# Substitutions in a nanobody against a Rhizobium DUF982 protein

A glutamate projects from a helix of the target, a DUF982 domain-containing protein from an unclassified Rhizobium, beside a stretch of hydrophobic surface. The structures and binding effects described here were computed, not measured.

Target sequence: MAFAPLGIAAQNGDEIHSINSIAQAIEYLTTKWPIRYGDAFEEALQACVDGVKGRVSPEQVRSAFLKAADAARMRVIP

Starting nanobody: QVQLQESGGGLVQPGGSLRLSCAASGTIISIDVLGWYRQAPGKERELVASIVFDDIINYAESVEGRFTISRDNVKNTLYLQMNSLKPEDTAMYYCRDWDLYSWGQGTQVTVSS

Predicted starting complex, target first:
């Protein structure tokens, strides 16, 4: 399931990763995320799984992912 | 109501091993996103292992090479095999299934000489 693309990078990283699907968001949150605890992180993964199950829209998932990126101080390129 | 049940914790000496188990009552654990958190007194919960779609596995750096997460589709059970345990692994361990909205009670792991 796709949503409007966004670029994401670690605070001090040079590589920008394009994220435009729920599956990509899950993989990034579970394998590359710098802070894998706290409310924003938990809510982002919860939203991703809810999106996979059709409980929320892809754009709601994108919004939760952006909140988690902000909480983790990651760089986001809309 | 669905409840996650962790088991397999205990007291072990440094260098020892434990195998934690997690199952859900009244349903099966999902295949989407599963993980193990731990929380030591006075610290934040730490996601130590995750398995996504029975395929993508990740570990915290602190446990890499020592812990193994796995899921058994027949028994519908999530496992955490913990080897080479250290005192810093002492914590309450919780399984997490992001398709279920609840936490289990946790299982205590204590590593001391």

Numbering is sequential along each chain, and residues are the nanobody's unless marked as the target's. Initially, R96 and W98 met that glutamate, target E42, while V33 covered target I26, L45 and V49. Each mutant was built on and compared with the template, the best design so far.

## I31→G and N58→S

I31 in CDR1 had no lasting contact, while N58 in CDR2 rested on target T30 and T31. The mutant ranked better and became the template. G31 remained unengaged, but S58 hydrogen-bonded to target R36 and the backbone of target T30. A shorter polar group may have fitted more closely, although neither substitution was isolated.

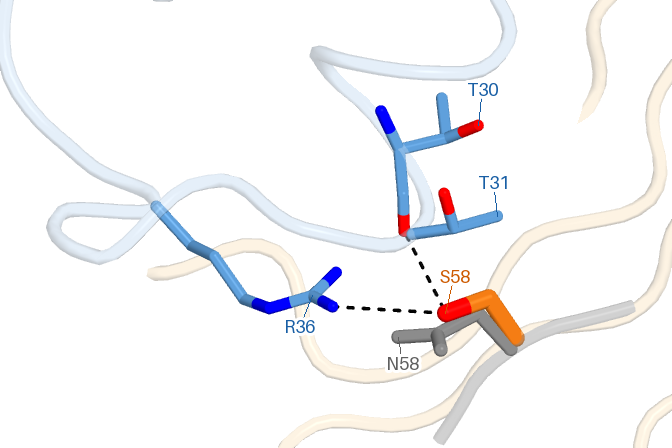
N58→S beside target T30, T31 and R36, with the old side chain gray, the new orange and the target blue. Here and below, any dashes link polar atoms that lie close in one sampled model; the text counts only contacts that most of the models share.

## V52→F

V52 in CDR2 lay against target I26 and T30. Phenylalanine made a poorer predicted binder. Its ring reached target I26, L45 and V49, while V33 lost target I26, suggesting that the added bulk displaced a neighbor.

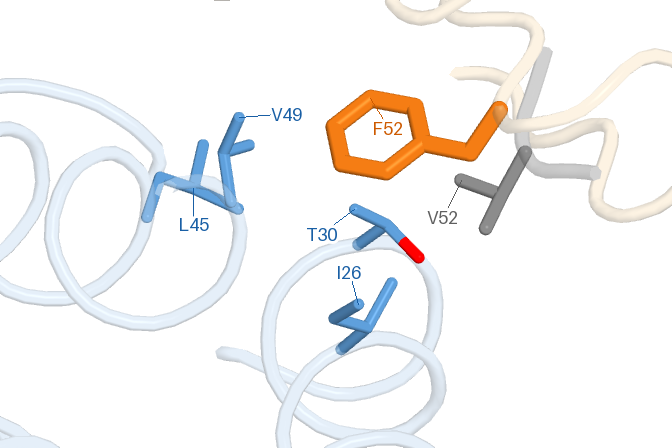
V52→F with target I26, T30, L45 and V49.

## R96→Y

R96 in CDR3 formed a salt bridge with target E42 and a hydrogen bond with target Q46. This mutant ranked far worse. Tyrosine kept the latter bond, but Y37 and W98 stopped hydrogen-bonding to target E42. Although R45 picked up a salt bridge there, R96 had probably organized the network around the carboxylate.

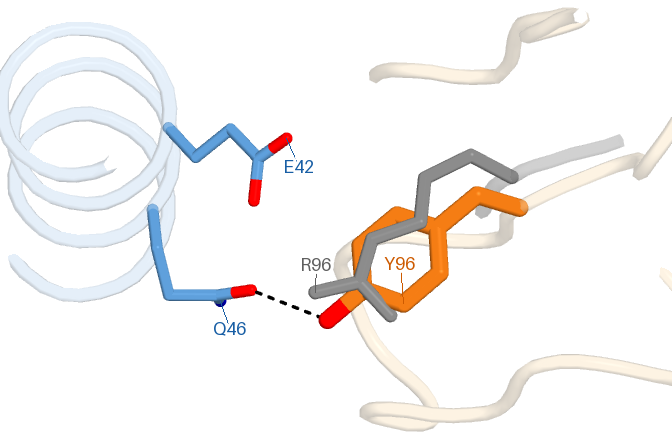
R96→Y with target E42 and Q46.

## D32→Q and V52→Y

D32 in CDR1 paired with target K53, and V52 touched target I26 and T30. The combination underperformed badly in silico. Q32 only grazed the lysine. Y52 added a hydrogen bond to target T30, but V33 again lost target I26. Crowding was plausible, though the substitutions could not be separated.

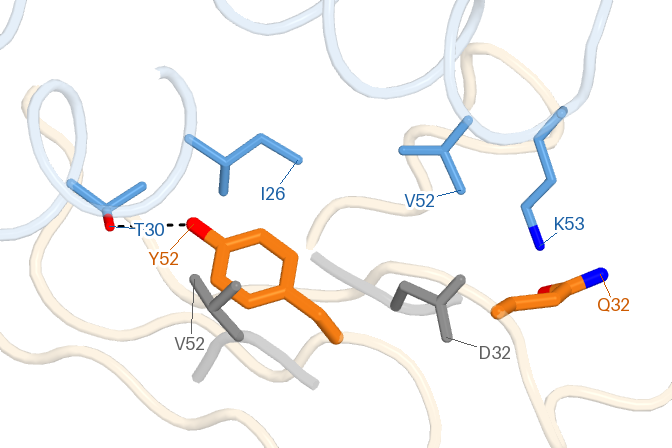
V52→Y and D32→Q with target I26, T30, V52 and K53.

## S50→D, F53→Y and Y101→A

In CDR2, S50 brushed target T30 and F53 touched target A23; in CDR3, Y101 lay along target Q46, D50 and R55, hydrogen-bonding to the last two. The mutant came out behind in the prediction. D50 settled against target T30, but Y53 and A101 made only glancing contacts. Losing the ring and hydroxyl at 101 may have contributed.

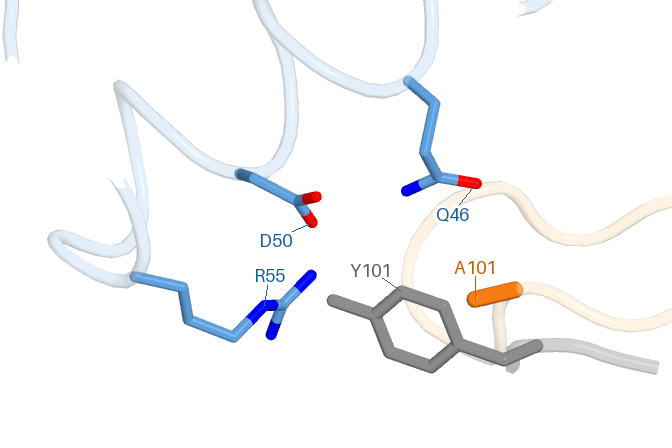
Y101→A with target Q46, D50 and R55.

## F53→P

F53 leaned on target A23. Proline was predicted to be damaging. It made no lasting contact, and V33, V52 and I56 each lost a partner, perhaps because its constrained backbone reshaped CDR2.

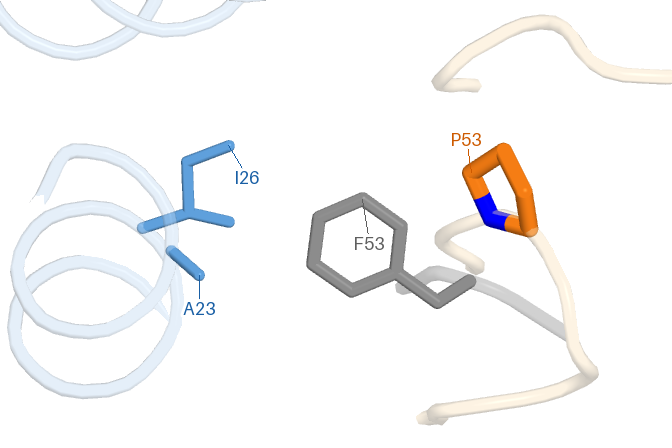
F53→P with target A23 and I26.

## D32→N and V52→Q

D32 bridged to target K53, while V52 sat on target I26 and T30. The result was a much poorer predicted binder. N32 scarcely reached the lysine; Q52 kept target I26 and hydrogen-bonded to target T30. Every replacement at 52 was larger than valine, hinting at limited room, although here position 32 changed too.

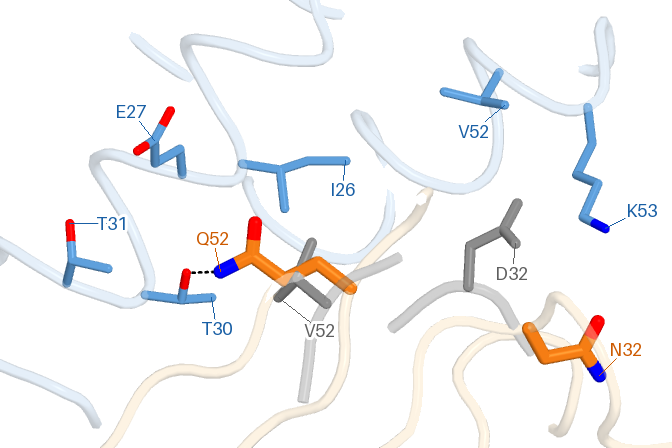
V52→Q and D32→N with target I26, E27, T30, T31, V52 and K53.

## V33→F, I56→T and L100→E

V33 in CDR1 touched target I26 and V49, I56 in CDR2 touched target E27, and L100 in CDR3 had no partner. The trio outperformed the template in silico and was carried forward. F33 spread across target V49, V52 and K53, while T56 and E100 stayed unengaged. Wider hydrophobic coverage was a plausible, unisolated cause, and the gain came despite S58 losing its bond to target R36.

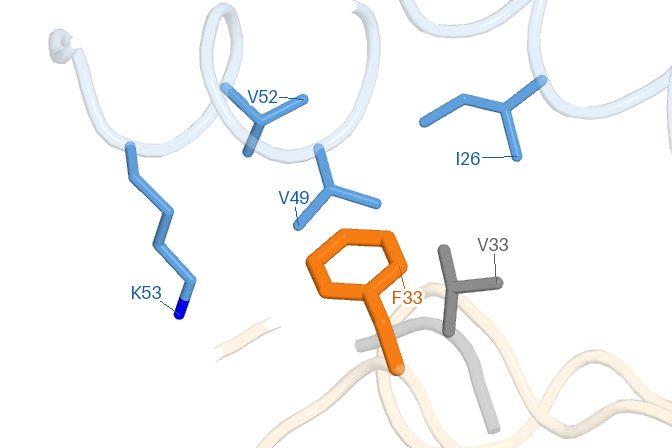
V33→F with target I26, V49, V52 and K53.

## F33→Y and S58→V

F33 covered target V49, V52 and K53, and S58 rested on target T30. This pair ranked worse. Y33 retained only target V49; V58 added target T31, but L47 lost a hydrogen bond to target R36. The new hydroxyl may have suited the nonpolar patch poorly, though either substitution could have been responsible.

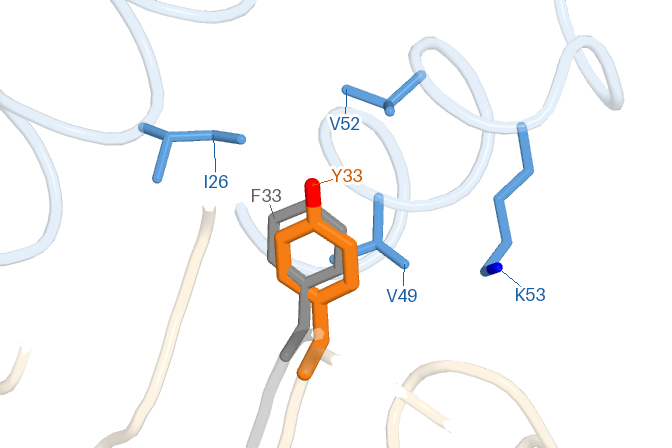
F33→Y with target I26, V49, V52 and K53.

## W98→Y

W98 in CDR3 lay over target L45, Q46 and V49, with a backbone-mediated hydrogen bond to target Q46. Tyrosine came out far behind in the prediction. It kept that bond and both hydrophobic partners, but V52 and F53 lost target I26. The broader indole probably helped seat the whole nanobody.

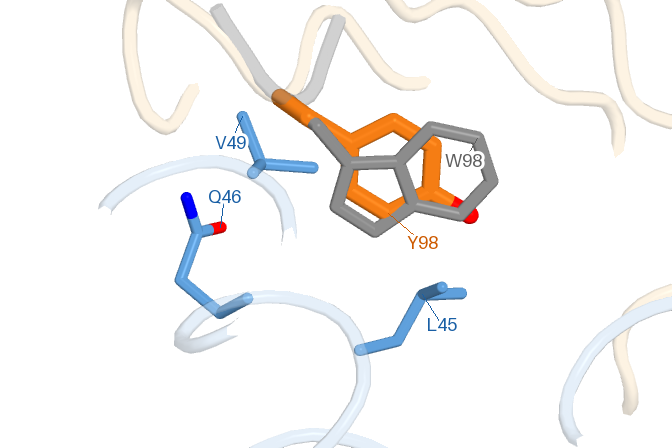
W98→Y with target L45, Q46 and V49.

## F33→K

F33 spanned target V49, V52 and K53. With lysine, the design underperformed in silico. K33 still reached both valines, but the salt bridge from D32 to target K53 disappeared. A positive charge probably fitted poorly between hydrophobic surface and another lysine.

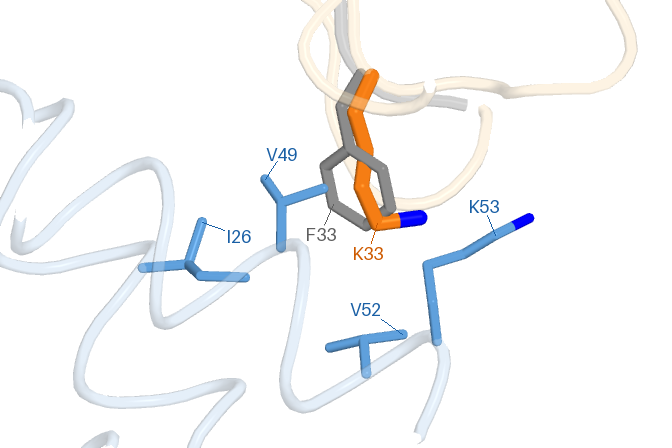
F33→K with target I26, V49, V52 and K53.

## D32→H

D32 held its salt bridge to target K53. Histidine was predicted to be advantageous and entered the template. H32 had no lasting contact, but F53 gained target V49 and K53, W98 settled against target E42, and F33 left target V52 and K53. The benefit seemed indirect. The bridge was dispensable here, so its loss need not explain the earlier Q32 and N32 mutants.

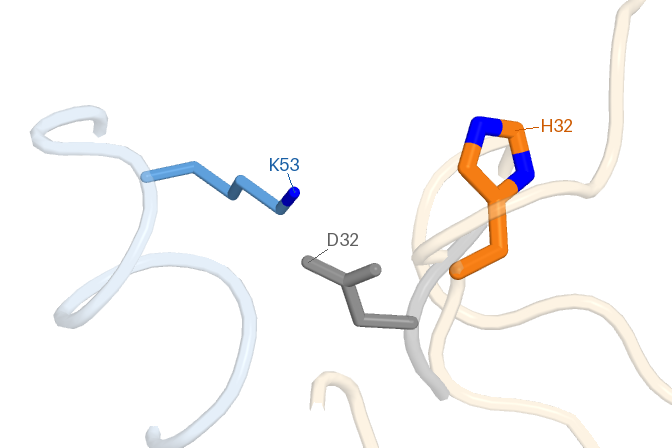
D32→H with target K53.

## S58→A, D99→W and Y101→W

S58 touched target T30, D99 in CDR3 paired with target K53, and Y101 hydrogen-bonded to target D50 and R55. The substitutions were predicted to be tolerated, ranking about level, and the template stayed. A58 kept its contact, W99 lay against target K53, and W101 still bonded to target D50. Aromatic contact may have offset the lost polar interactions.

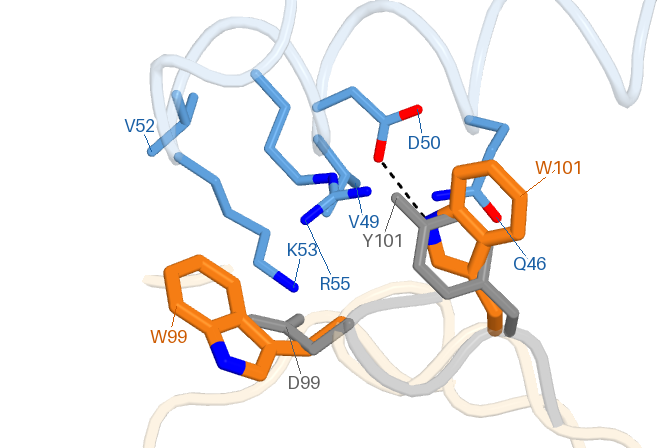
Y101→W and D99→W with target Q46, V49, D50, V52, K53 and R55.

## F33→L

F33 now sat on target I26 and V49. Leucine ranked worse. It held only target V49, and F53 lost target K53. Hydrophobicity alone seemed insufficient without the ring's breadth.

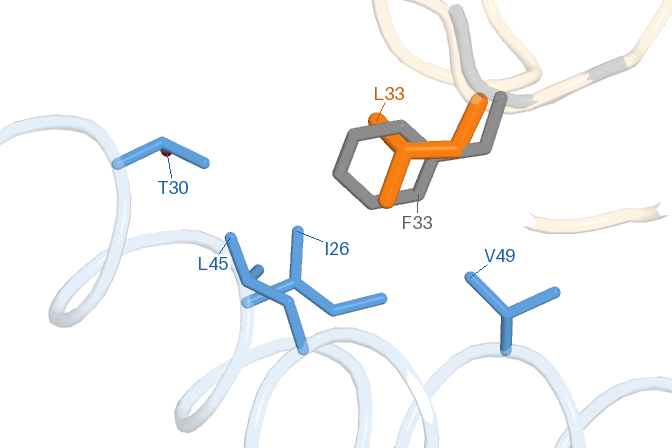
F33→L with target I26, T30, L45 and V49.

## Y59→W

Y59 in CDR2 skimmed target T30 and R36. The prediction was essentially unchanged, and tyrosine was retained. Tryptophan made the same faint contacts, as might be expected at the interface's edge.

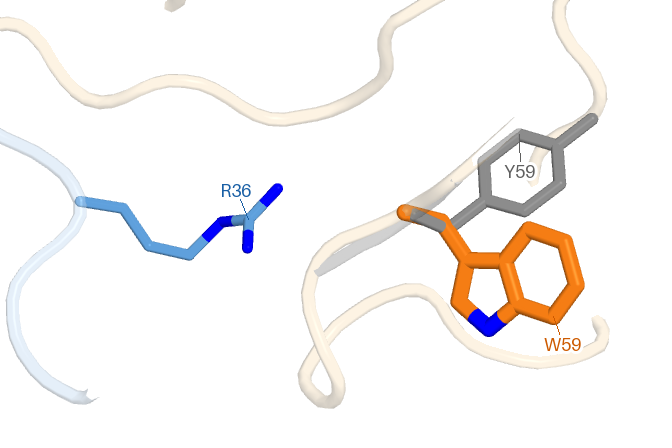
Y59→W with target R36.

## F53→D, Y59→R and D99→E

F53 covered target V49, V52 and K53, Y59 remained peripheral, and D99 bridged to target K53. The mutant was a poorer predicted binder. E99 formed salt bridges with target K53 and R55, but D53 and R59 had no lasting partners, and R96 and W98 both lost target E42. Those losses probably outweighed the extra pairing.

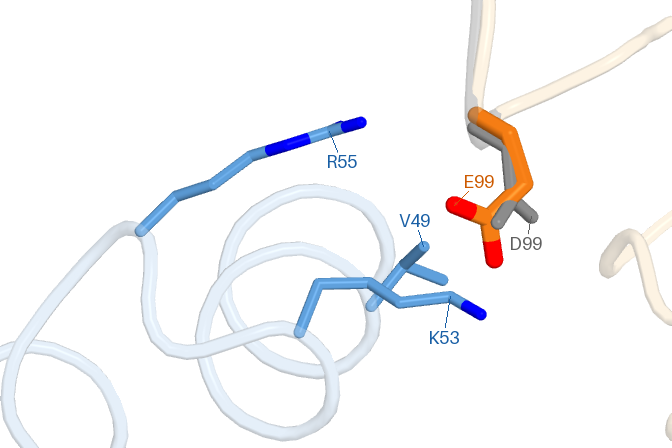
D99→E with target V49, K53 and R55.

## The final design

The best design combined I31→G, D32→H, V33→F, I56→T, N58→S and L100→E. It ranked far better than the start, with a confidently predicted interface.

Final nanobody: QVQLQESGGGLVQPGGSLRLSCAASGTIISGHFLGWYRQAPGKERELVASIVFDDTISYAESVEGRFTISRDNVKNTLYLQMNSLKPEDTAMYYCRDWDEYSWGQGTQVTVSS

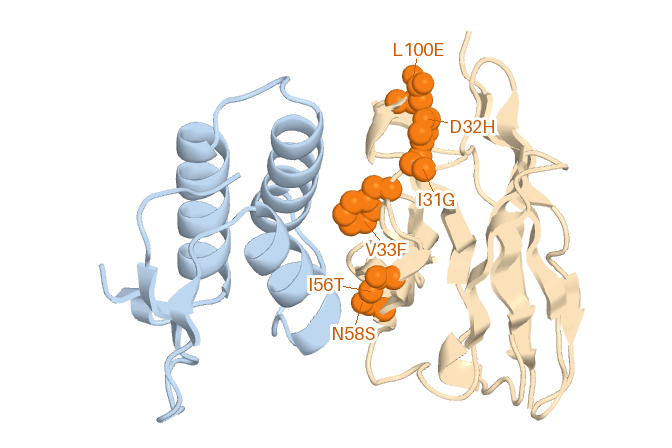
The final complex, with the target pale blue, the nanobody pale orange and substituted side chains as orange spheres.

## What this target wants

The predictions favored arginine at 96 and tryptophan at 98, engaging target E42 and Q46 with support from framework Y37. The hydrophobic surface around target I26, V49 and V52 was best served by phenylalanines at 33 and 53, with a compact valine at 52.

At the edges, the favored designs had a small residue at 58 beside target T30 and an aromatic hydrogen-bond donor at 101 facing target D50. Histidine beat aspartate at 32, and salt bridges to target K53 appeared optional.

The predictions argued against tyrosine at 96 or 98, bulk at 52, proline at 53, and charged or smaller side chains in place of either phenylalanine.